# Reading a nanobody interface, variant by variant

The target is an actinomycete protein annotated as containing an Activator of Hsp90 ATPase homologue 1/2-like C-terminal domain.

Target sequence: MTTTPSGFFQRRAEGPAVSFQRTFRAPAADVWDAITESDRLARWIGYWTGDPADGHVQFTMNAEGDENMTPARYDIRRCEPPTVLQVHTTDDFGTWDLIAELTEVEGVTTLTLSQIIDDVATIENTGPGWEYYLDRLVAAATGADPELIDFDDYYPAQQAYYLGIQQEVVDAG

Starting nanobody: QVQLVESGGGLVQAGGSLRLSCAASGFKLGYRNSAWYRQAPGKEREWVAAIFPSGGRTKYADSVKGRFTISRDNAKNTVYLQMNSLKPEDTAVYYCYVKWMSQYWGQGTQVTVSA

Here is the predicted structure of the unmutated complex.
Amino acid sequence: MTTTPSGFFQRRAEGPAVSFQRTFRAPAADVWDAITESDRLARWIGYWTGDPADGHVQFTMNAEGDENMTPARYDIRRCEPPTVLQVHTTDDFGTWDLIAELTEVEGVTTLTLSQIIDDVATIENTGPGWEYYLDRLVAAATGADPELIDFDDYYPAQQAYYLGIQQEVVDAG
Amino acid sequence: QVQLVESGGGLVQAGGSLRLSCAASGFKLGYRNSAWYRQAPGKEREWVAAIFPSGGRTKYADSVKGRFTISRDNAKNTVYLQMNSLKPEDTAVYYCYVKWMSQYWGQGTQVTVSA
């Protein structure tokens, strides 16, 4: 089965980004809970621990097994419920700077997830990764089973598309 | 189960070579960043080499440039570290590391370089 990639290059005030959109027939507050409450987040990508009032959380992916995983610290740069969440982390491969934005119009909420580009070499893996995980979010939010979504349908099938996005970013300077 | 399993370590004389392998099971390595780290006794774990998913982009710590080569074979779900011209200072436990949103570490393999 093939999937159609839809991520796109976007210039933002925060920097150049790859952005992804999904829509939900739900209020923004419901989608907000699905991406911010630890037990809701765990249904599609992973869970966090700690106290957000400290300005950071520890995040652990759970979709691909737990045995060798360790938490990664994510700093909360913006949290404006139910519309804006920005989180940030740095590792030896570069920076993860993620902005989730929710807009509700006539009972339909659009999530825009943007990853600010630090190193263009990351686009080829972050693109298919986010397509996959955002489809798992939609499944969790609509009562489907996220575990029926198979990453083999996204990578390497979408790699060429995201290498094209990488070239767009390089060309824009 | 999800695992990273290193192999290929051992005892080698200075000037010799070893090839480390890191086999991933239970998940796909091919879209993730991969690296080798090492930790000598009483020292902090340090980064050695990194490779991006396409395999064409690599980075090395200054202390190993020209001597070590990282590579990957996505069909075999495996990352390699070819270590040439080994020095006693390279003695350490070598760890395979994989990252996307959170971190995966292998169990480590011992490399000992004798004078």

The site spans target helices (including Asn125, Trp130 and Phe151), strands (Met61, Asp91, Trp96) and loops (Glu64, Phe93, Asp119), mixing greasy side chains with acidic ones. Numbering runs sequentially along each chain, without an antibody scheme. All structures and binding outcomes here are computed, and none has been tested experimentally.

## 1. G30T and S34D

Q: Should I expect G30T with S34D to change predicted binding?

A: Yes, for the worse, so the starting design stays. In CDR1, Gly30 makes a backbone hydrogen bond to target Tyr155, and Ser34 grazes target Phe93. The variant yields no reliable pose. The loop may need glycine's flexibility or tolerate the new charge poorly.

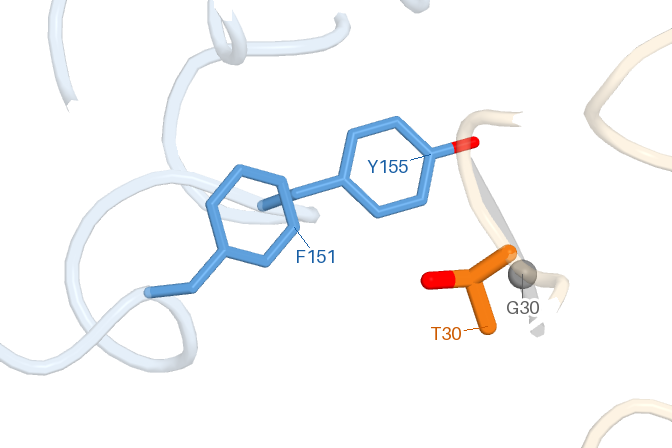
G30T near target Phe151 and Tyr155, with the old side chain gray, the new one orange and target residues blue. In every panel, a dashed line is a polar contact in that particular model; the text counts only contacts that most of the models share.

## 2. P53H and W100F

Q: Are P53H and W100F together likely to harm binding?

A: Yes, predicted binding falls sharply. Pro53 in CDR2 rests on target Asn125. Trp100 in CDR3 hydrogen-bonds to that residue's backbone and nestles among target Met61, Trp96, Thr126, Gly129, Trp130 and Tyr133. Phenylalanine is smaller and cannot donate that bond, but with no dependable pose, either mutation could be responsible.

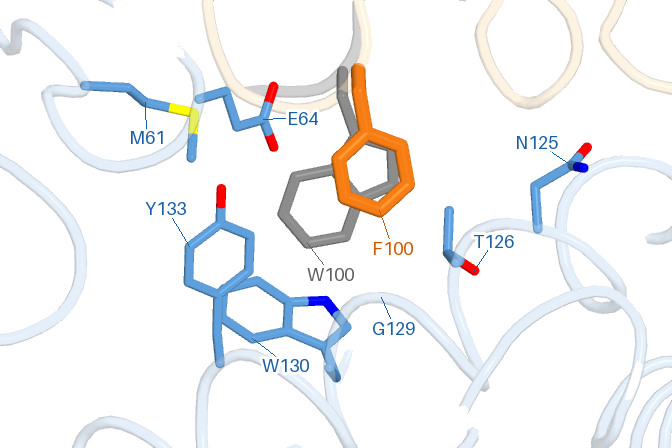
W100F among target Met61, Asn125, Trp130 and Tyr133.

## 3. K99R

Q: K99R would impair recognition of the target. True?

A: Not true; predicted recognition holds about steady, and the mutation is not kept. Both lysine and arginine at this CDR3 position lie against target Asp91 and form a salt bridge with it, so either positive side chain seems adequate.

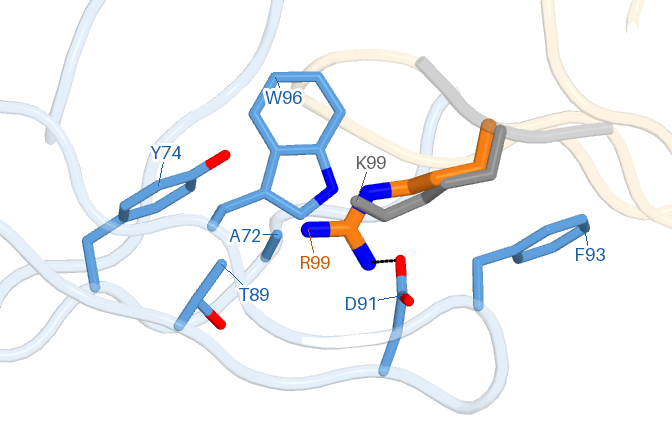
K99R beside target Asp91, Phe93 and Trp96.

## 4. N33L and Y104F

Q: How would you characterise the effect of N33L with Y104F?

A: Favourable: predicted binding improves, making this the best design so far. In CDR1, Leu33 gives up asparagine's hydrogen bond to target Asn125 but still touches target Phe93, which framework Tyr37 and Trp47 now also contact. In CDR3, Phe104 keeps target Met69 and adds Asn68. A greasier surround plausibly suits Phe93, though neither mutation is tested alone.

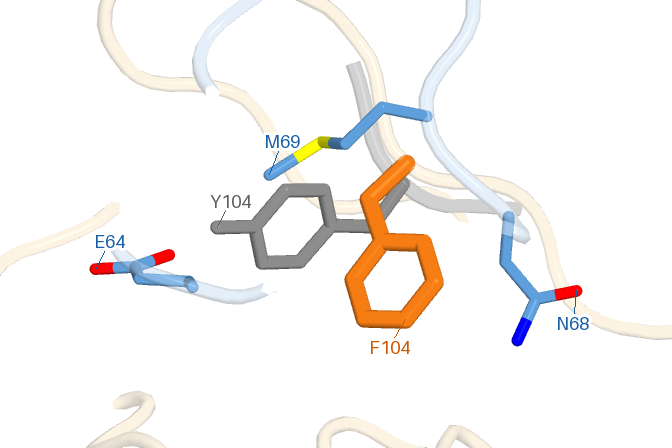
Y104F beside target Glu64, Asn68 and Met69.

## 5. K28T and S54G

Q: How does the K28T, S54G variant stack up against the best design so far?

A: Roughly level in predicted binding, and it is not adopted. CDR1 trades Lys28's salt bridge with target Asp152 for Thr28's contact with target Tyr155. In CDR2, glycine loses Ser54's hydrogen bonds to target Ala121 and Glu124. These polar links may be dispensable, or offset by new packing.

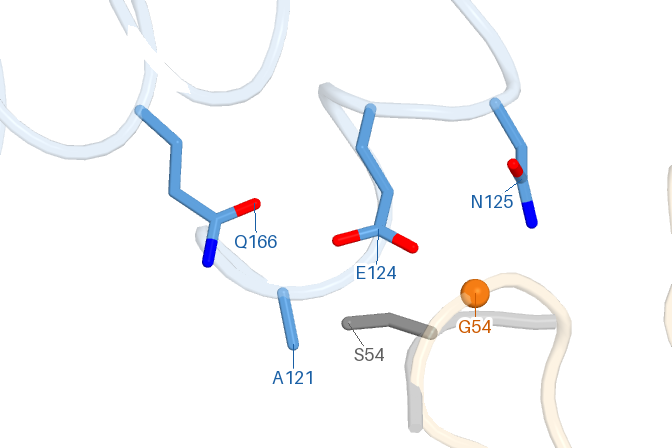
S54G near target Ala121, Glu124 and Asn125.

## 6. K28Y and R32Q

Q: Should I expect K28Y with R32Q to leave predicted binding intact?

A: No, it becomes much worse, with no trustworthy pose. Two CDR1 salt bridges are removed: Lys28 to target Asp152, and Arg32 to target Glu64. Variant 5 manages without the first, which casts suspicion on R32Q, although tyrosine's bulk could also matter.

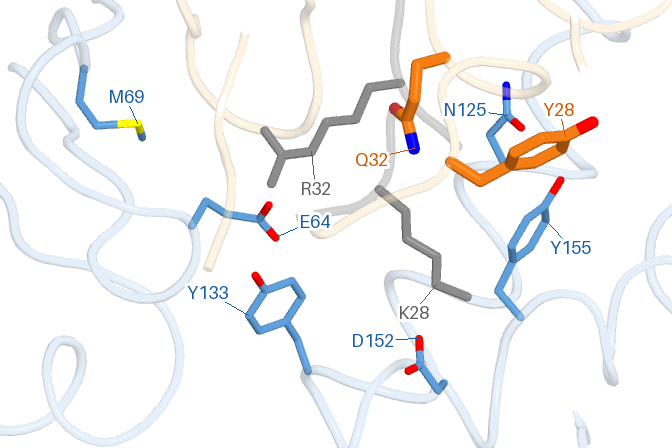
K28Y and R32Q near target Glu64, Asp152 and Tyr155.

## 7. M101F

Q: Is M101F likely to be harmful to binding?

A: No, it is predicted to help, and becomes the best design so far. The pose shifts. In CDR3, Phe101 keeps methionine's contacts with target Met61, Trp96 and Trp130, exchanging Ile45, Phe59 and Tyr74 for Thr126, Gly129 and Tyr133. It thus takes over the pocket held by binder Trp100, which now packs against target Phe151 and hydrogen-bonds to Asn125. A rigid ring probably suits this aromatic pocket.

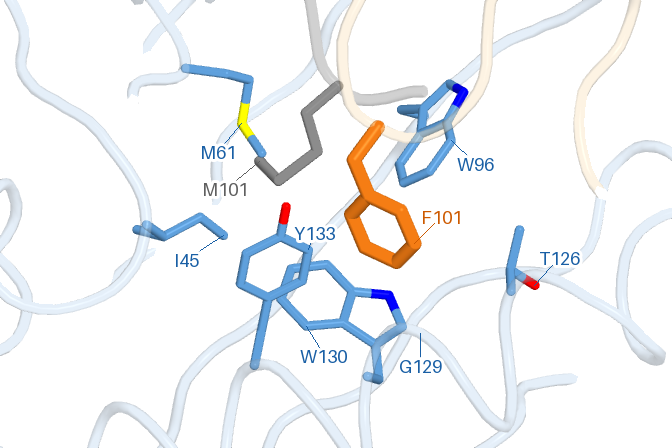
M101F among target Met61, Trp96, Trp130 and Tyr133.

## 8. Y31L and R57F

Q: Y31L with R57F would impair recognition of the target. True?

A: True, predicted recognition is badly impaired. Tyr31 in CDR1 lies against target Phe151 and Tyr155, while Arg57 in CDR2 pairs with target Asp119. The variant sacrifices both an aromatic contact and a charge pair, and no convincing pose emerges to separate their effects.

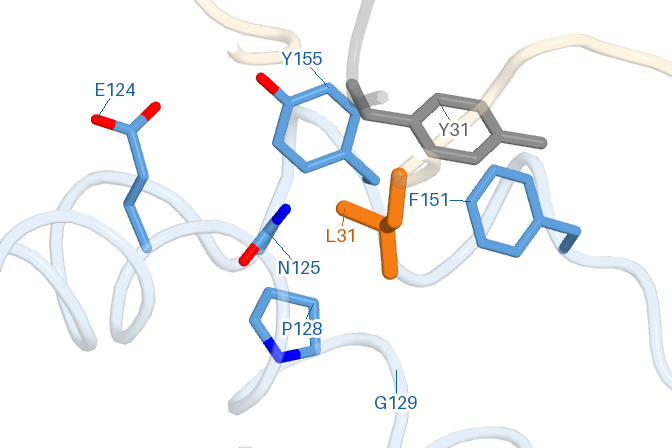
Y31L near target Asn125, Phe151 and Tyr155.

## 9. W100E

Q: What is the effect of W100E on binding?

A: Strongly unfavourable in the model. Binder Trp100 hydrogen-bonds to target Asn125 and covers Gly129 and Phe151. Glutamate instead touches target Met61 and bonds to Tyr133, while binder Phe101 loses target Thr126 and Gly129. The large ring apparently supplies packing and helps seat its neighbour, which a smaller, charged side chain does poorly.

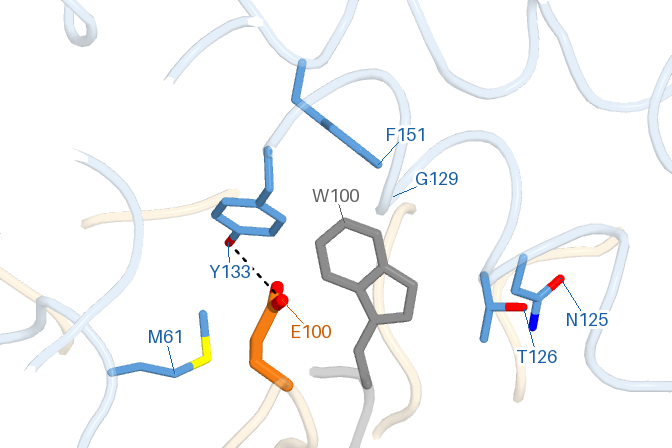
W100E near target Met61, Asn125, Tyr133 and Phe151.

## 10. K28S and F52Y

Q: How does the K28S, F52Y variant compare with the best design so far?

A: About level in predicted binding, so neither mutation is retained. Ser28 makes no lasting contact, again suggesting that the bridge to target Asp152 is optional. CDR2 position 52 only brushes the target with either ring, so the added hydroxyl probably has little to do.

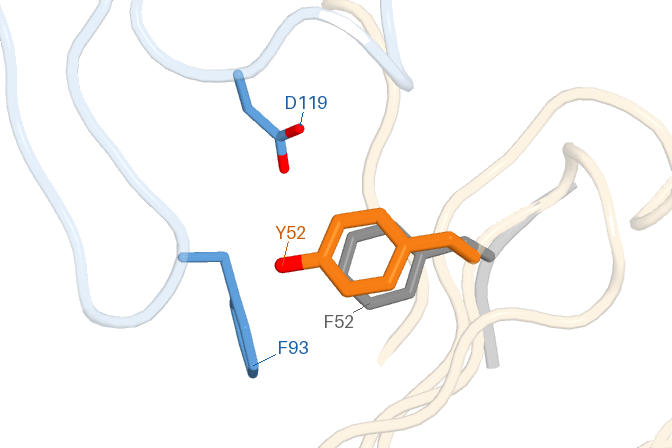
F52Y near target Phe93 and Asp119.

## 11. S54Y and Y97I

Q: Should I expect S54Y with Y97I to change predicted binding?

A: Yes, greatly for the worse. Binder Tyr54 spreads across target Ala121, Thr122, Glu124 and Asn125 but lacks serine's hydrogen bond to Glu124. In CDR3, Ile97 loses tyrosine's contact with target Phe93. Since glycine is tolerated at 54 in variant 5, added bulk there or the missing ring at 97 seems likelier to blame than the lost bond.

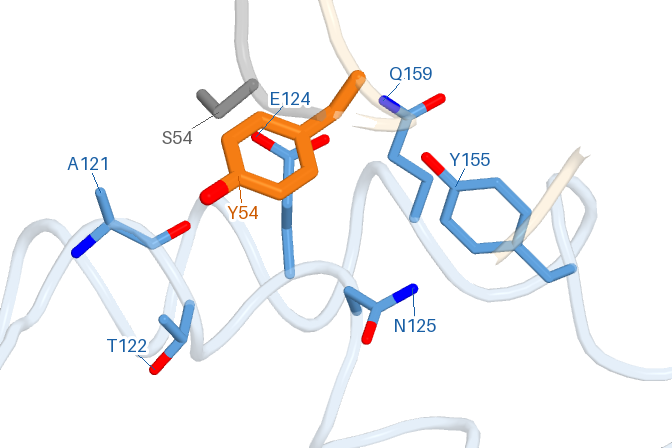
S54Y near target Ala121, Thr122, Glu124 and Asn125.

## 12. S54K and R57M

Q: Are S54K and R57M together likely to harm binding?

A: Yes, the predicted loss is large. Binder Lys54 touches target Glu124 without forming a salt bridge or keeping serine's hydrogen bond. Met57 loses arginine's bridge to target Asp119. Both variants that remove Arg57 fare badly, hinting that its charge matters, though each carries a second mutation.

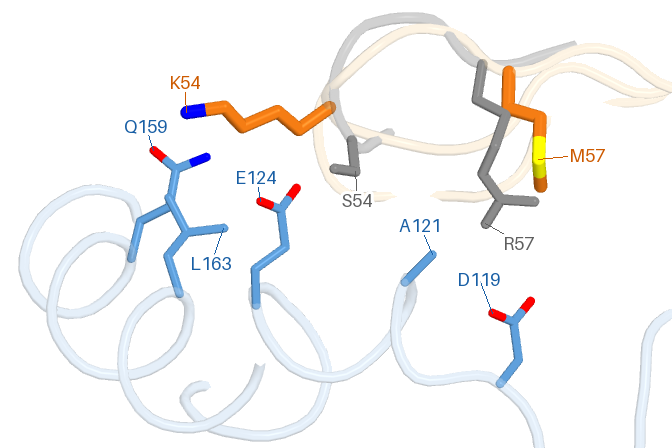
S54K and R57M near target Asp119, Ala121 and Glu124.

## 13. K99R and Q103R

Q: K99R with Q103R would impair recognition of the target. True?

A: Not true; predicted recognition improves, and this becomes the best design so far. Binder Arg99 preserves the bridge to target Asp91. Where CDR3's Gln103 only rests on target Thr70, Arg103 bonds to it through the backbone, packs against Ala72 and hydrogen-bonds to Thr89 and the backbone of Thr90. Arginine's reach may explain the gain, since K99R alone is neutral, albeit in an earlier design.

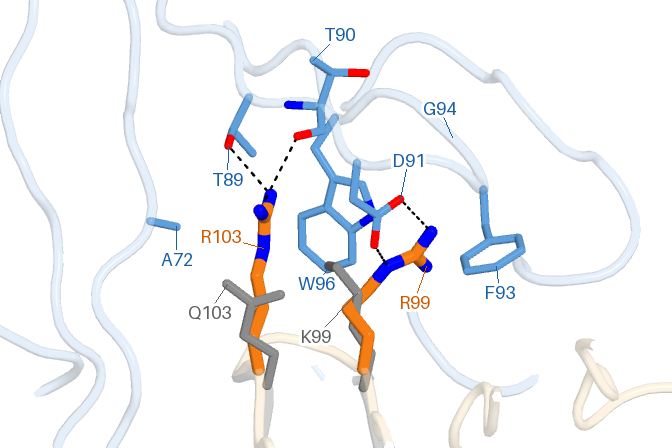
Q103R and K99R near target Ala72, Thr89, Thr90 and Asp91.

## 14. A50I and P53A

Q: How would you characterise the effect of A50I with P53A?

A: Very unfavourable for predicted binding. These CDR2 positions keep their contacts, 50 with target Phe93 and 53 faintly with target Asn125, so those do not explain the drop. Elsewhere, binder Tyr97 loses a hydrogen bond to target Asp91. Isoleucine may crowd the interface, or losing proline may loosen the loop.

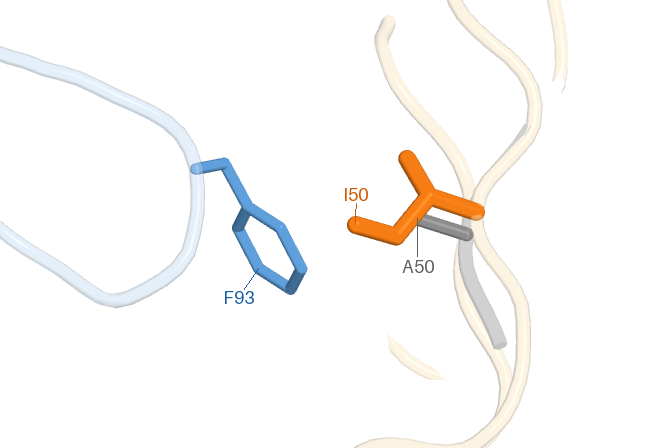
A50I beside target Phe93.

## 15. L33N and A50I

Q: How does the L33N, A50I variant stack up against the best design so far?

A: Behind it in predicted binding. Binder positions 33 and 50 still touch target Phe93, but framework Tyr37 and Trp47 no longer do. That undoes contacts gained in variant 4, consistent with leucine suiting position 33, although A50I again clouds the reading.

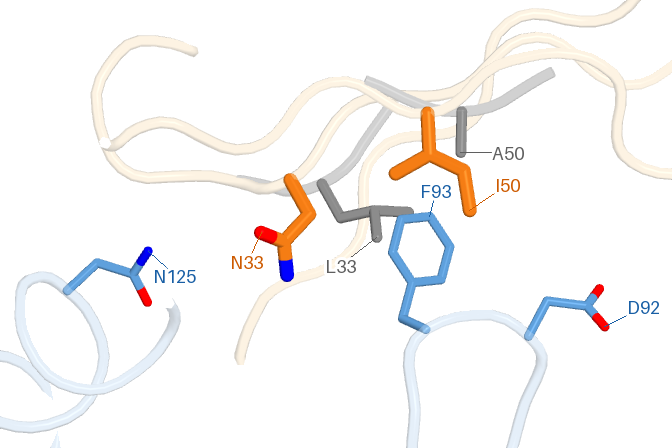
A50I and L33N near target Asp92, Phe93 and Asn125.

## What this target wants

Variant 13 is the best overall, carrying N33L, K99R, M101F, Q103R and Y104F. Its interface is confidently modelled, and its predicted binding is far better than the starting design's.

Final nanobody: QVQLVESGGGLVQAGGSLRLSCAASGFKLGYRLSAWYRQAPGKEREWVAAIFPSGGRTKYADSVKGRFTISRDNAKNTVYLQMNSLKPEDTAVYYCYVRWFSRFWGQGTQVTVSA

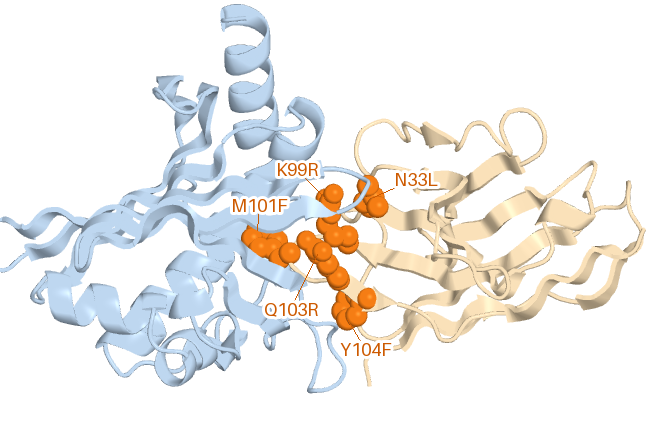
The final complex, with the target pale blue, the binder pale orange and the mutated side chains as orange spheres.

The predictions favour two adjacent rings in CDR3: Phe101 in the target pocket lined by Met61, Trp96, Trp130 and Tyr133, and Trp100 against target Asn125 and Phe151. Single mutations support both choices.

Evidence elsewhere comes mostly from pairs. Favoured designs surround target Phe93 with Leu33, Tyr37, Trp47, a small Ala50 and Tyr97, and lay Tyr31 against target Phe151 and Tyr155. Positive side chains at 32, 57 and 99 meet target Glu64, Asp119 and Asp91 respectively, while Arg103 reaches target Thr89 and Thr90.

Binder position 28 accepts small polar residues, and 52 takes either phenylalanine or tyrosine. The predictions argue against an acid at 100 and, more tentatively, against bulk at 50 or 54, replacing Gly30 or Pro53, or removing the arginines at 32 and 57.